# Mutating a nanobody against a DUF3303 domain-containing protein

The target is a DUF3303 domain-containing protein from Actinomycetes.

Target sequence: MLFHIKQSHAPADCPFGSGGSRSLFDGDHPDVTVHGYWLAFPQHTTYLVVETDDIAHLQAFLKPGAGVTLCEITPVSDRPVAPHR

Starting nanobody, numbered sequentially along the chain: QVQLVESGGGLVQTGDSLRLSCAASGRTDSIGNMGWFRQAPGKERELVAAINRRGSSTYYADFAKGRFTISRDNAKNMLYLRMSSLKPEDTAVYYCAALEMDFWTRNENLYNYWGQGTQVTVSS

Predicted structure:
């Protein structure tokens, strides 16, 4: 199942100089596969598309940033919606 | 500013074993996950195996499971791929790749550094 994630932080909480954006997630979860990763600097936002089969895997992946980030998590599809009929 | 150089490719027979090596130089402290990709003629480049920064966790593509072993030596800045029970369909250019991030991905476009590739040819 695919999820789009918008992960933001306030400029005052920016991890620049203290681990960078890699400090905001735990990538050692093989049950979470990253399909896309984009930095929106200077907006202090990271966009991800990830694949996993359980919300608990997303929670573990995002846990390191939980104190300083706001996450918008949206289930997405790589297939079009069936046409009318 | 990371440079990757592969070695160890060549022509071998079906059933043979081969070890690929990749030497990393430059700002190697910025390297997180590493992997081996391969590209056969007329096919898209595909992930073969990946390993995390510490070398404690690995990923293998289905065709590689049980036959290939990825490892890394961070003291020497080396990445290895030991390939056994080689088949003609393993014929490809093999690339060493490095990611500045500590996550798992099969998307080649996310890998920041690439070697020039080493040819592996497996004859029947």
């Amino acid at each position: 199942m695919l999820f789009h994630i918008k992960q933001s932080h306030a400029p005052a909480d920016c991890p620049f100089g203290s681990g960078g954006s890699r400090s905001l997630f735990d990538g050692d979860h093989p049950d979470v596969t990253v399909h896309g990763y984009w930095l929106a600097f200077p907006q202090h936002t990271t966009y991800l598309v990830v694949e996993t089969d359980d919300i608990a895997h997303l929670q573990a992946f995002l846990k390191p940033g939980a104190g300083v980030t706001l996450c918008e998590i949206t289930p997405v599809s790589d297939r079009p919606v069936a046409p009318h009929r | 500013q990371v440079q990757l150089v592969e070695s160890g490719g060549g022509l071998v027979q079906t059933g043979d074993s081969l070890r690929l090596s990749c030497a990393a130089s430059g700002r190697t402290d910025s390297i997180g996950n590493m992997g081996w990709f391969r590209q056969a003629p007329g096919k898209e480049r595909e992930l073969v195996a990946a390993i995390n920064r510490r070398g404690s966790s690995t990923y293998y593509a289905d065709f590689a499971k049980g036959r290939f072993t990825i490892s890394r030596d961070n003291a020497k800045n080396m990445l290895y791929l030991r390939m056994s029970s080689l088949k003609p369909e393993d014929t490809a250019v093999y690339y060493c790749a490095a990611l500045e991030m500590d996550f798992w991905t099969r998307n080649e476009n996310l890998y920041n550094y690439w070697g020039q590739g080493t040819q592996v040819t497996v004859s029947s």

All structures and binding effects here are computed, and none has been measured.

## 1. T105->N and L110->I

The mutant carrying T105->N and L110->I is predicted to engage the target far less strongly than the starting design, our initial reference. Both positions are in the binder's CDR3 and face a target strand. T105 hydrogen-bonds to the backbone of target V34 and rests against that residue, while L110 lies over target G36. Asparagine lacks threonine's methyl group, and isoleucine branches closer to the backbone than leucine. Either could spoil a close fit, but the mutant cannot be placed reliably on the target, and the two effects cannot be separated.

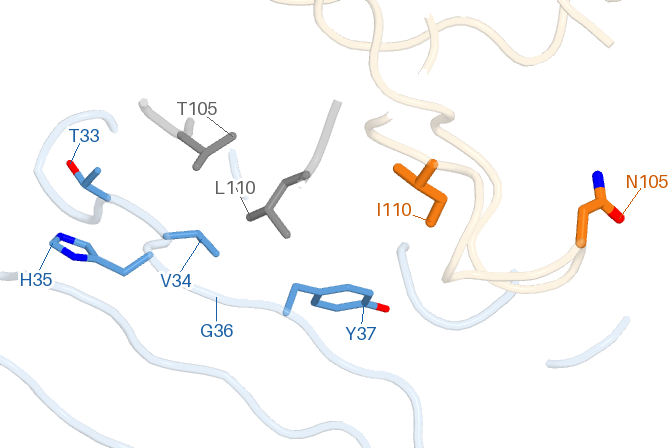
L110->I and T105->N laid onto the earlier design's pose near target T33 to Y37, with old side chains gray, new ones orange and target residues blue. Dashes in these pictures mark polar contacts in a single prediction; some don't hold up in repeat predictions, and the text doesn't count them.

## 2. L110->F

Introduced alone, L110->F severely compromises the predicted affinity. Target G36 has no side chain, so the binder's leucine sits close to the strand's backbone. A rigid phenyl ring may be too bulky or the wrong shape for that spot, though with no dependable model of the complex this remains an inference.

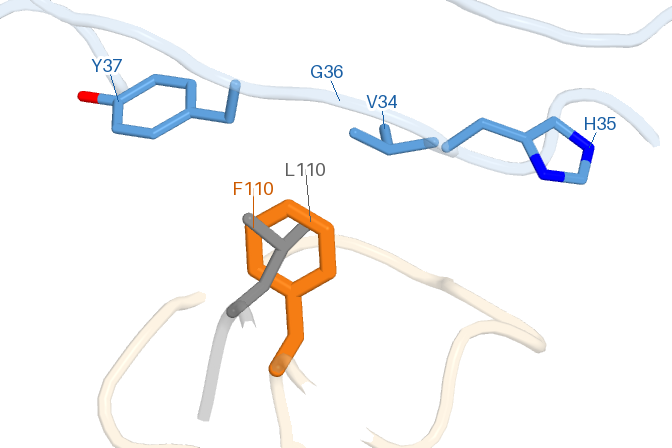
L110->F beside target V34, H35, G36 and Y37.

## 3. R54->H

Following R54->H in CDR2, predicted binding is essentially unaltered. The binder's arginine forms a salt bridge with target D28, whereas the shorter, mostly neutral histidine makes no lasting contact. The bridge seems to be worth little, perhaps because water competes for both charges. The reference keeps R54.

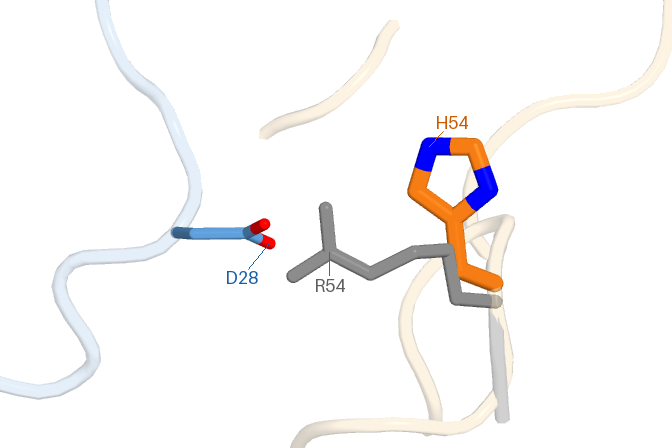
R54->H with target D28.

## 4. N52->R and F103->Y

With N52->R and F103->Y, the modelled grip on the target is much looser than before. In the reference, CDR2's N52 hydrogen-bonds to target D28, and CDR3's F103 nestles among target F25, V34 and Y37. Arginine complements an aspartate in charge, but it is much longer than asparagine, and tyrosine brings a hydroxyl into a largely hydrophobic patch. No convincing complex emerges to show which matters more.

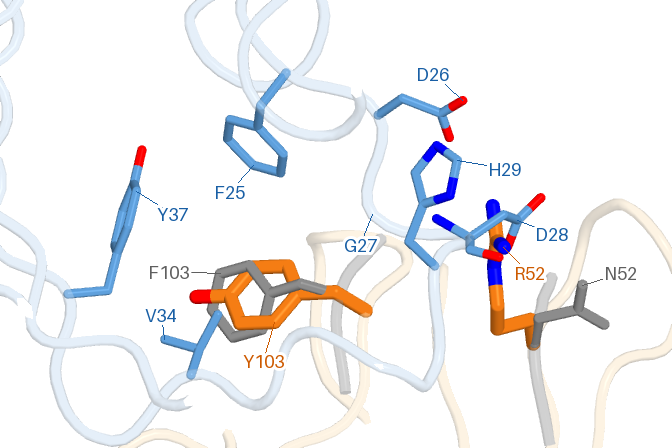
F103->Y and N52->R laid onto the earlier design's pose, with target F25 to H29, V34 and Y37.

## 5. F103->Q and W104->F

For F103->Q with W104->F, the prediction is greatly reduced binding. The binder's W104 hydrogen-bonds to the backbone of target G27, leans on P30 and pairs main chain to main chain with V34. Phenylalanine keeps an aromatic ring there but gives up the indole NH. Next door, glutamine puts a polar amide where F103 meets target F25, V34 and Y37. That looks costly, but the binding mode is uncertain and neither mutation is tested alone.

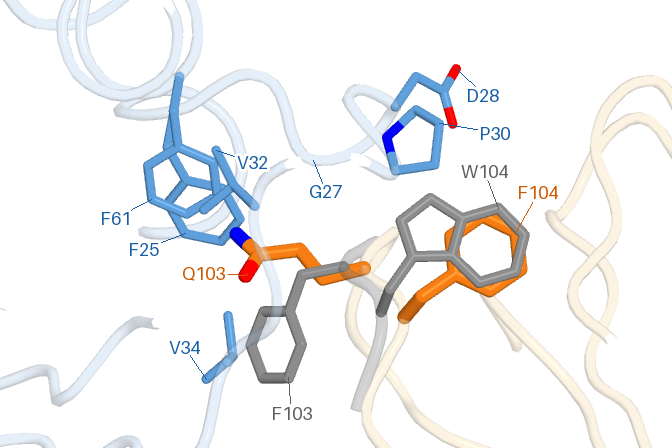
F103->Q and W104->F laid onto the earlier design's pose, with target residues including F25, G27, P30 and V34.

## 6. F103->I and L110->Y

Together, F103->I and L110->Y render the binder far less potent in the prediction, and its position on the target becomes unclear. Isoleucine is hydrophobic, but cannot offer a flat ring to target F25 and Y37. Tyrosine again puts an aromatic side chain where leucine covers target G36. Since L110->F is damaging by itself, this result says little about isoleucine at 103.

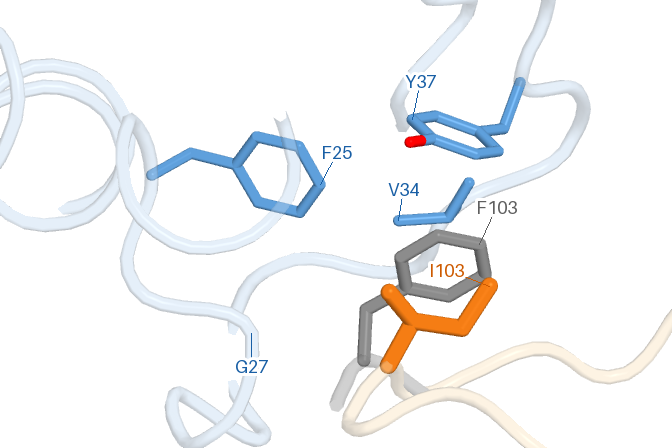
F103->I among target F25, G27, V34 and Y37.

## 7. D102->L

The D102->L mutant is predicted to engage the target far less strongly than the reference and has no well-defined docking. D102, in CDR3, makes a main-chain hydrogen bond with the backbone of target G27. Leucine could in principle make the same bond, so that contact does not explain the loss. The carboxylate may matter because target R22 is nearby, or it may help shape the loop.

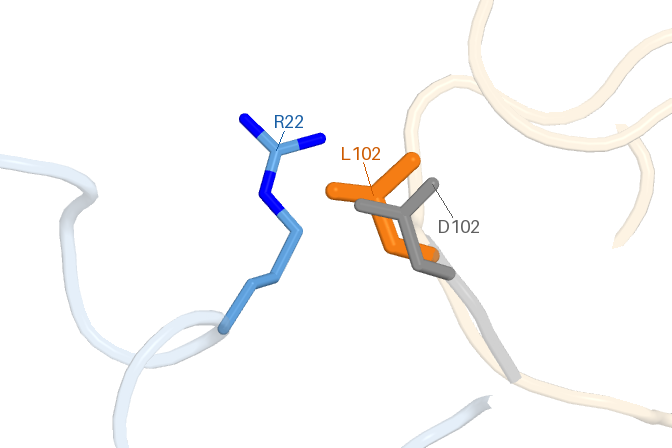
D102->L with target R22.

## 8. R54->L

Introduced into the binder, R54->L leaves the predicted affinity about where it was. The salt bridge to target D28 disappears, and leucine finds no persistent partner. With both a polar ring and an aliphatic side chain tolerated, position 54 appears to contribute little. The reference is unchanged.

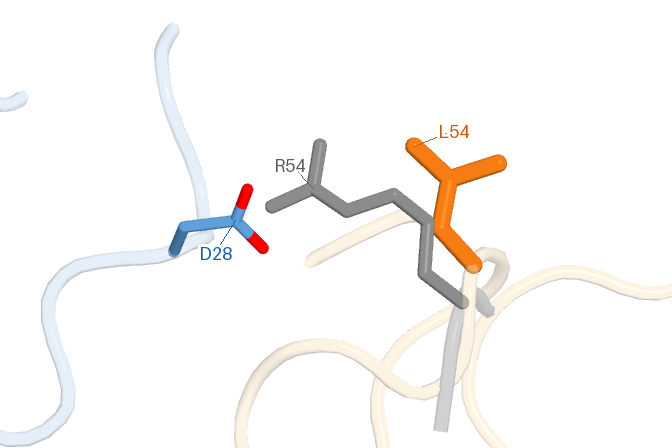
R54->L with target D28.

## 9. M101->L and W104->N

Following M101->L and W104->N, computed binding is sharply reduced. The binder's M101, in CDR3, fits against target R22, F25 and Y37, and branched leucine may follow that surface less well than flexible methionine. Asparagine at 104 can still donate a hydrogen bond, but has no broad ring to lay against target P30. The complex is too uncertain to apportion the loss.

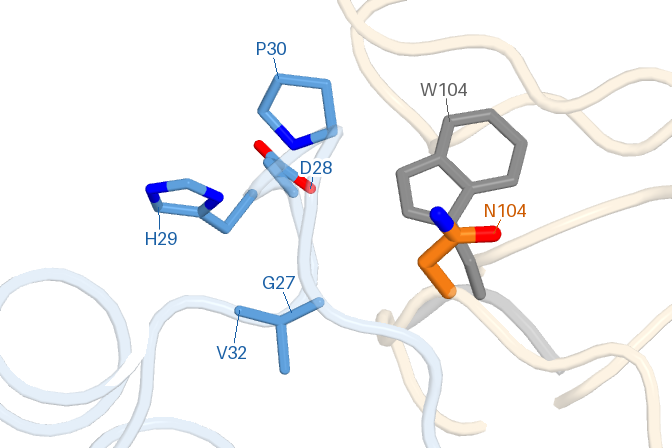
W104->N with target G27, D28, H29, P30 and V32.

## 10. S30->T and F103->Y

The mutant with S30->T and F103->Y has a far looser predicted grip and no trustworthy placement. The binder's S30 is in CDR1 and has no regular contact with the target, whereas F103 sits against target F25, V34 and Y37. F103->Y is common to this mutant and mutant 4, which makes the added hydroxyl the likelier cause, although an indirect effect through CDR1 is not excluded.

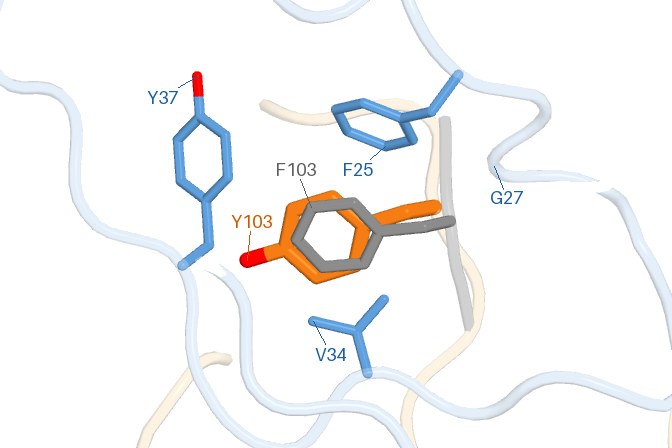
F103->Y among target F25, G27, V34 and Y37.

## 11. R53->I

Binding after R53->I is predicted to be much weaker, with no reliable bound arrangement. The binder's R53, in CDR2, lies close to target R22, so removing one positive charge might be expected to relieve repulsion. The contacts do not explain the result. Possibly the arginine supports the binder's own loops, or a beta-branched hydrophobic residue suits this position poorly.

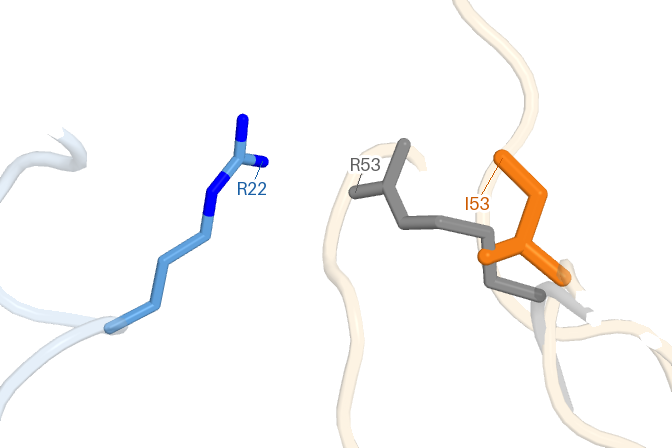
R53->I with target R22.

## 12. E100->T

E100->T renders the binder more potent in the prediction, and this mutant becomes the reference. The CDR3 glutamate only grazes target R22, and the threonine has no consistent target contact, so the differences show up elsewhere.

The binder's Y59 now rests on target T33. W104 leaves target P30, lies against D28 and moves its hydrogen bond from the backbone of G27 to that of D28. M101 loses touch with target F25. A shorter, neutral residue at 100 may let CDR3 settle more favorably, but no single contact accounts for the gain.

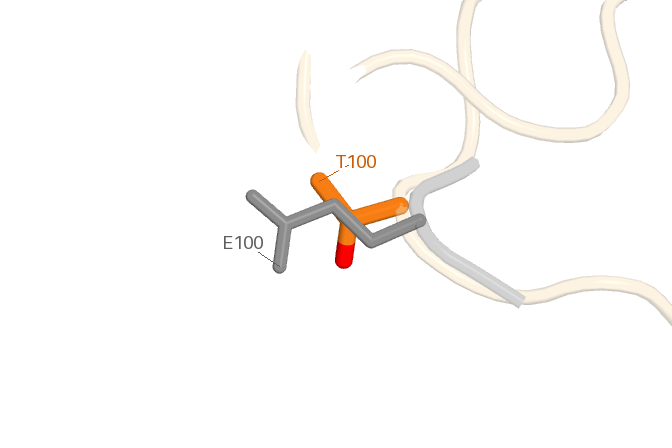
E100->T, with no target residue close enough to be drawn.

## 13. W104->F and R106->K

The mutant adding W104->F and R106->K is predicted to engage the target more strongly than the reference, and replaces it. The binder's F104 gives up the tryptophan's hydrogen bond to the backbone of target D28, but its ring spreads across D28, H29 and P30, and the main-chain pairing with V34 survives. At 106, also in CDR3, arginine's salt bridge to target E51 is lost, and lysine merely brushes T33 and V34.

Elsewhere, the binder's S57 gains a hydrogen bond to the backbone of target D28, and the backbone of T100 gains one to R22. M101 returns to target F25, while Y59 comes away from T33. The smaller ring may fit the target loop better, though neither mutation can take the credit alone. That F104 is accommodated here also points toward F103->Q as the trouble in mutant 5.

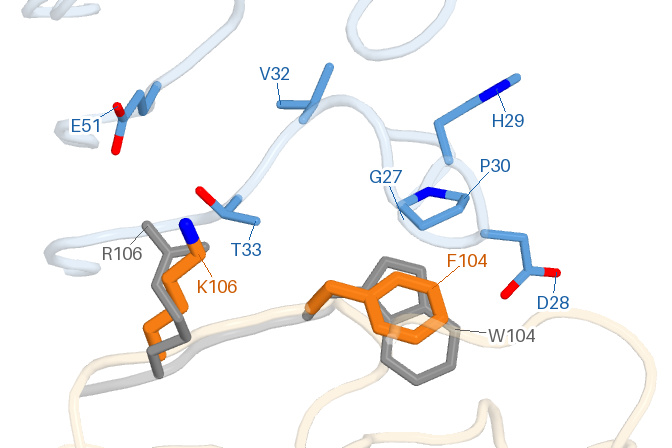
W104->F and R106->K with target G27 to P30, V32, T33 and E51.

## 14. D102->Y

Introduced into the new reference, D102->Y lowers the predicted affinity. By now the binder's D102 forms a salt bridge with target R22. Tyrosine hydrogen-bonds to that arginine, lies against it and makes a main-chain bond with target G27. The binder's L110 also regains contact with target G36, and R53 is no longer close to R22.

These apparent gains do not compensate. Both leucine and tyrosine remove the negative charge at 102 and both fare worse, suggesting that a carboxylate is the better neighbor for target R22.

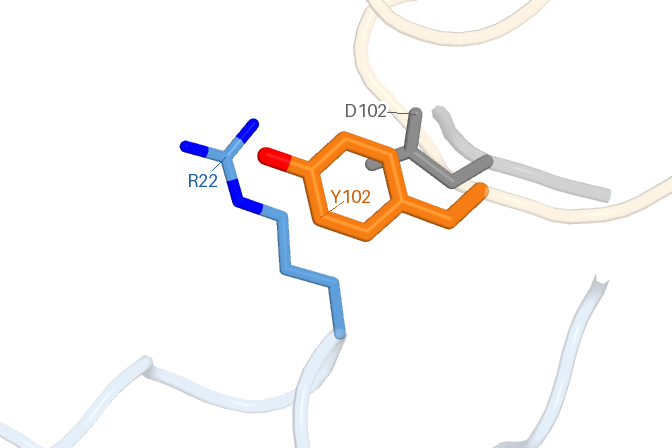
D102->Y with target R22.

## 15. T100->D and T105->D

Following T100->D and T105->D, predicted binding falls steeply and the complex becomes ill-defined. The binder's T100 bonds to target R22 through its backbone, as aspartate also could, but the mutation restores an acid where removing one helped. At 105, aspartate lacks threonine's hydroxyl donor and methyl group, and brings a charge up to target V34. This would fit with mutant 1, though neither isolates position 105.

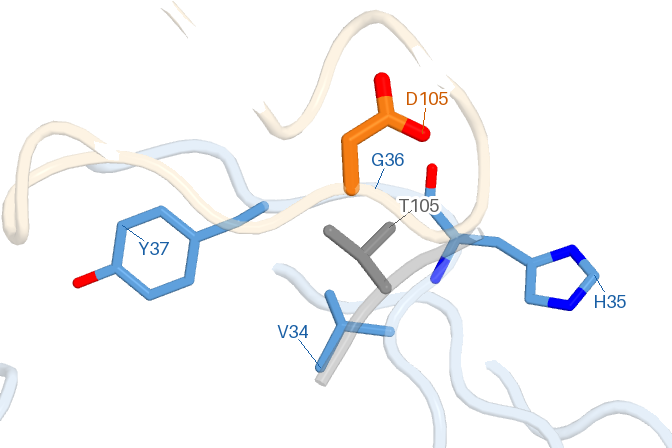
T105->D laid onto the earlier design's pose beside target V34, H35, G36 and Y37.

## 16. F103->H

With F103->H, the predicted grip is far looser than before, and no credible docking remains. Here position 103 changes alone. Histidine keeps a flat ring, but a smaller and more polar one, so the patch formed by target F25, V34 and Y37 seems to need hydrophobic bulk as well as planarity. The mutants containing tyrosine, glutamine or isoleucine are consistent with a specific preference for phenylalanine.

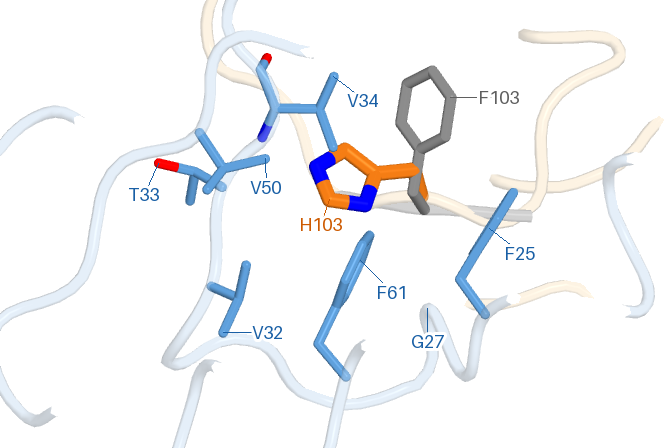
F103->H laid onto the earlier design's pose, with target residues including F25, V34, V50 and F61.

## 17. F104->M

For F104->M, the calculation gives greatly reduced binding and an uncertain orientation. The binder's F104 covers target D28, H29 and P30 and pairs with the backbone of V34. Methionine retains hydrophobicity and the same main-chain atoms, so what is missing is probably the rigid, flat face that phenylalanine and tryptophan both present to this loop.

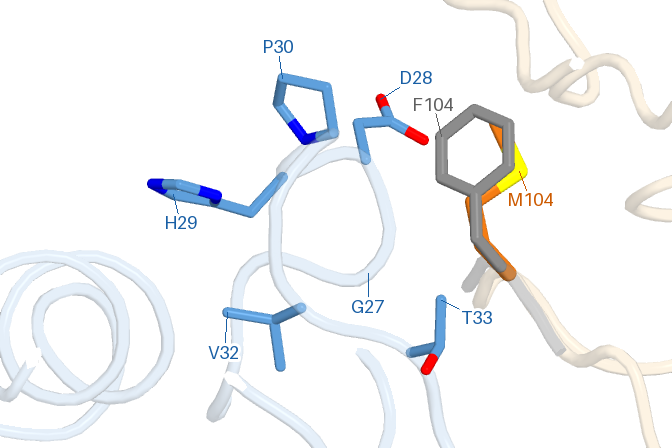
F104->M with target G27 to P30, V32 and T33.

## 18. N52->R and F104->L

N52->R with F104->L renders the binder much less potent in the prediction, with no secure placement. The binder's N52 both hydrogen-bonds to target D28 and sits snugly against it, which may leave little room for arginine. Leucine, like methionine, removes the ring from the target's D28 to P30 stretch. That could be enough by itself, so the cost of N52->R remains unknown.

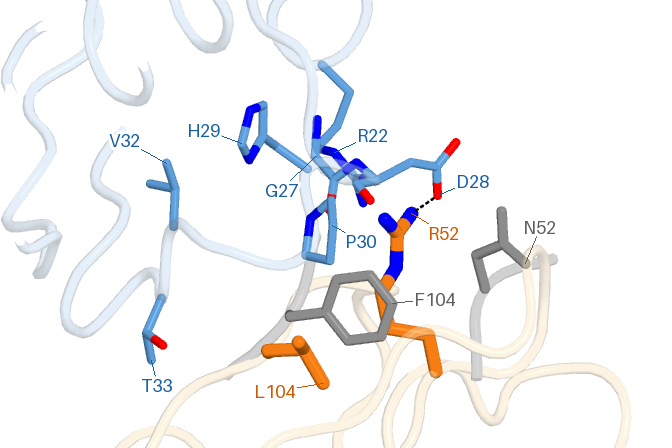
F104->L and N52->R with target R22, G27 to P30, V32 and T33.

## 19. Y59->N

The Y59->N mutant is predicted to engage the target less strongly than the reference. The CDR2 tyrosine makes only glancing contact with target P30, and asparagine adds a hydrogen bond to that residue's backbone. Meanwhile, the binder's T100 loses its backbone bond to target R22, and M101 loses target F25. The new bond may come at the price of a shift that unseats part of CDR3.

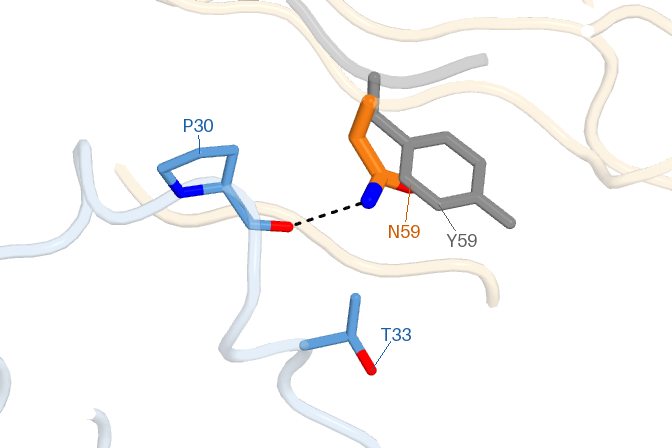
Y59->N with target P30 and T33.

## The resulting design

The best design is mutant 13, carrying E100->T, W104->F and R106->K. It is predicted to bind far better than the starting nanobody, with moderate confidence in the modelled interface.

Final sequence: QVQLVESGGGLVQTGDSLRLSCAASGRTDSIGNMGWFRQAPGKERELVAAINRRGSSTYYADFAKGRFTISRDNAKNMLYLRMSSLKPEDTAVYYCAALTMDFFTKNENLYNYWGQGTQVTVSS

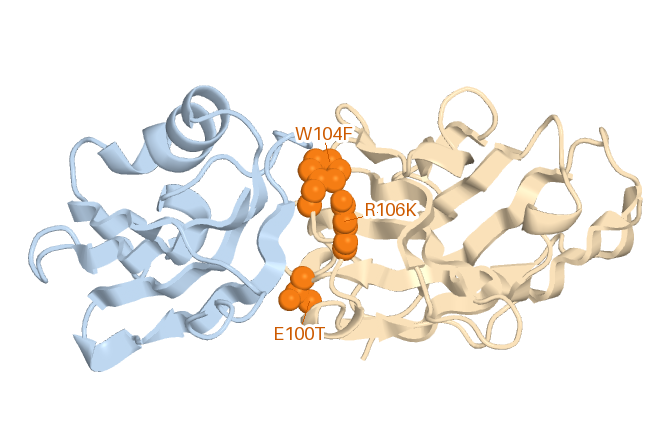
The whole final complex, with the target pale blue, the binder pale orange and the side chains that differ from the start as orange spheres.

## What this target wants from a binder

The predictions favor an interface carried mainly by CDR3. Its hydrophobic center is phenylalanine at binder position 103, against target F25, V34 and Y37, with M101 alongside on R22, F25 and Y37. Position 104 wants an aromatic ring on the target's D28 to P30 loop, and the best design uses phenylalanine. The main chain at 104, together with T105 and N107, hydrogen-bonds to the target backbone at V34 and H35.

Near target R22, the predictions favor aspartate at 102 and a small, neutral threonine at 100. In CDR2, N52 and S57 hold target D28, while R53 and Y59 are worth keeping despite their unpromising contacts. Position 54 is tolerant, and the salt bridge from 106 to target E51 appears dispensable.

The changes to avoid are polar residues at 103, non-aromatic ones at 104, loss of the acid at 102 and an aromatic ring at 110. Replacing N52, M101 or T105 also looks risky, although each was changed only alongside another mutation.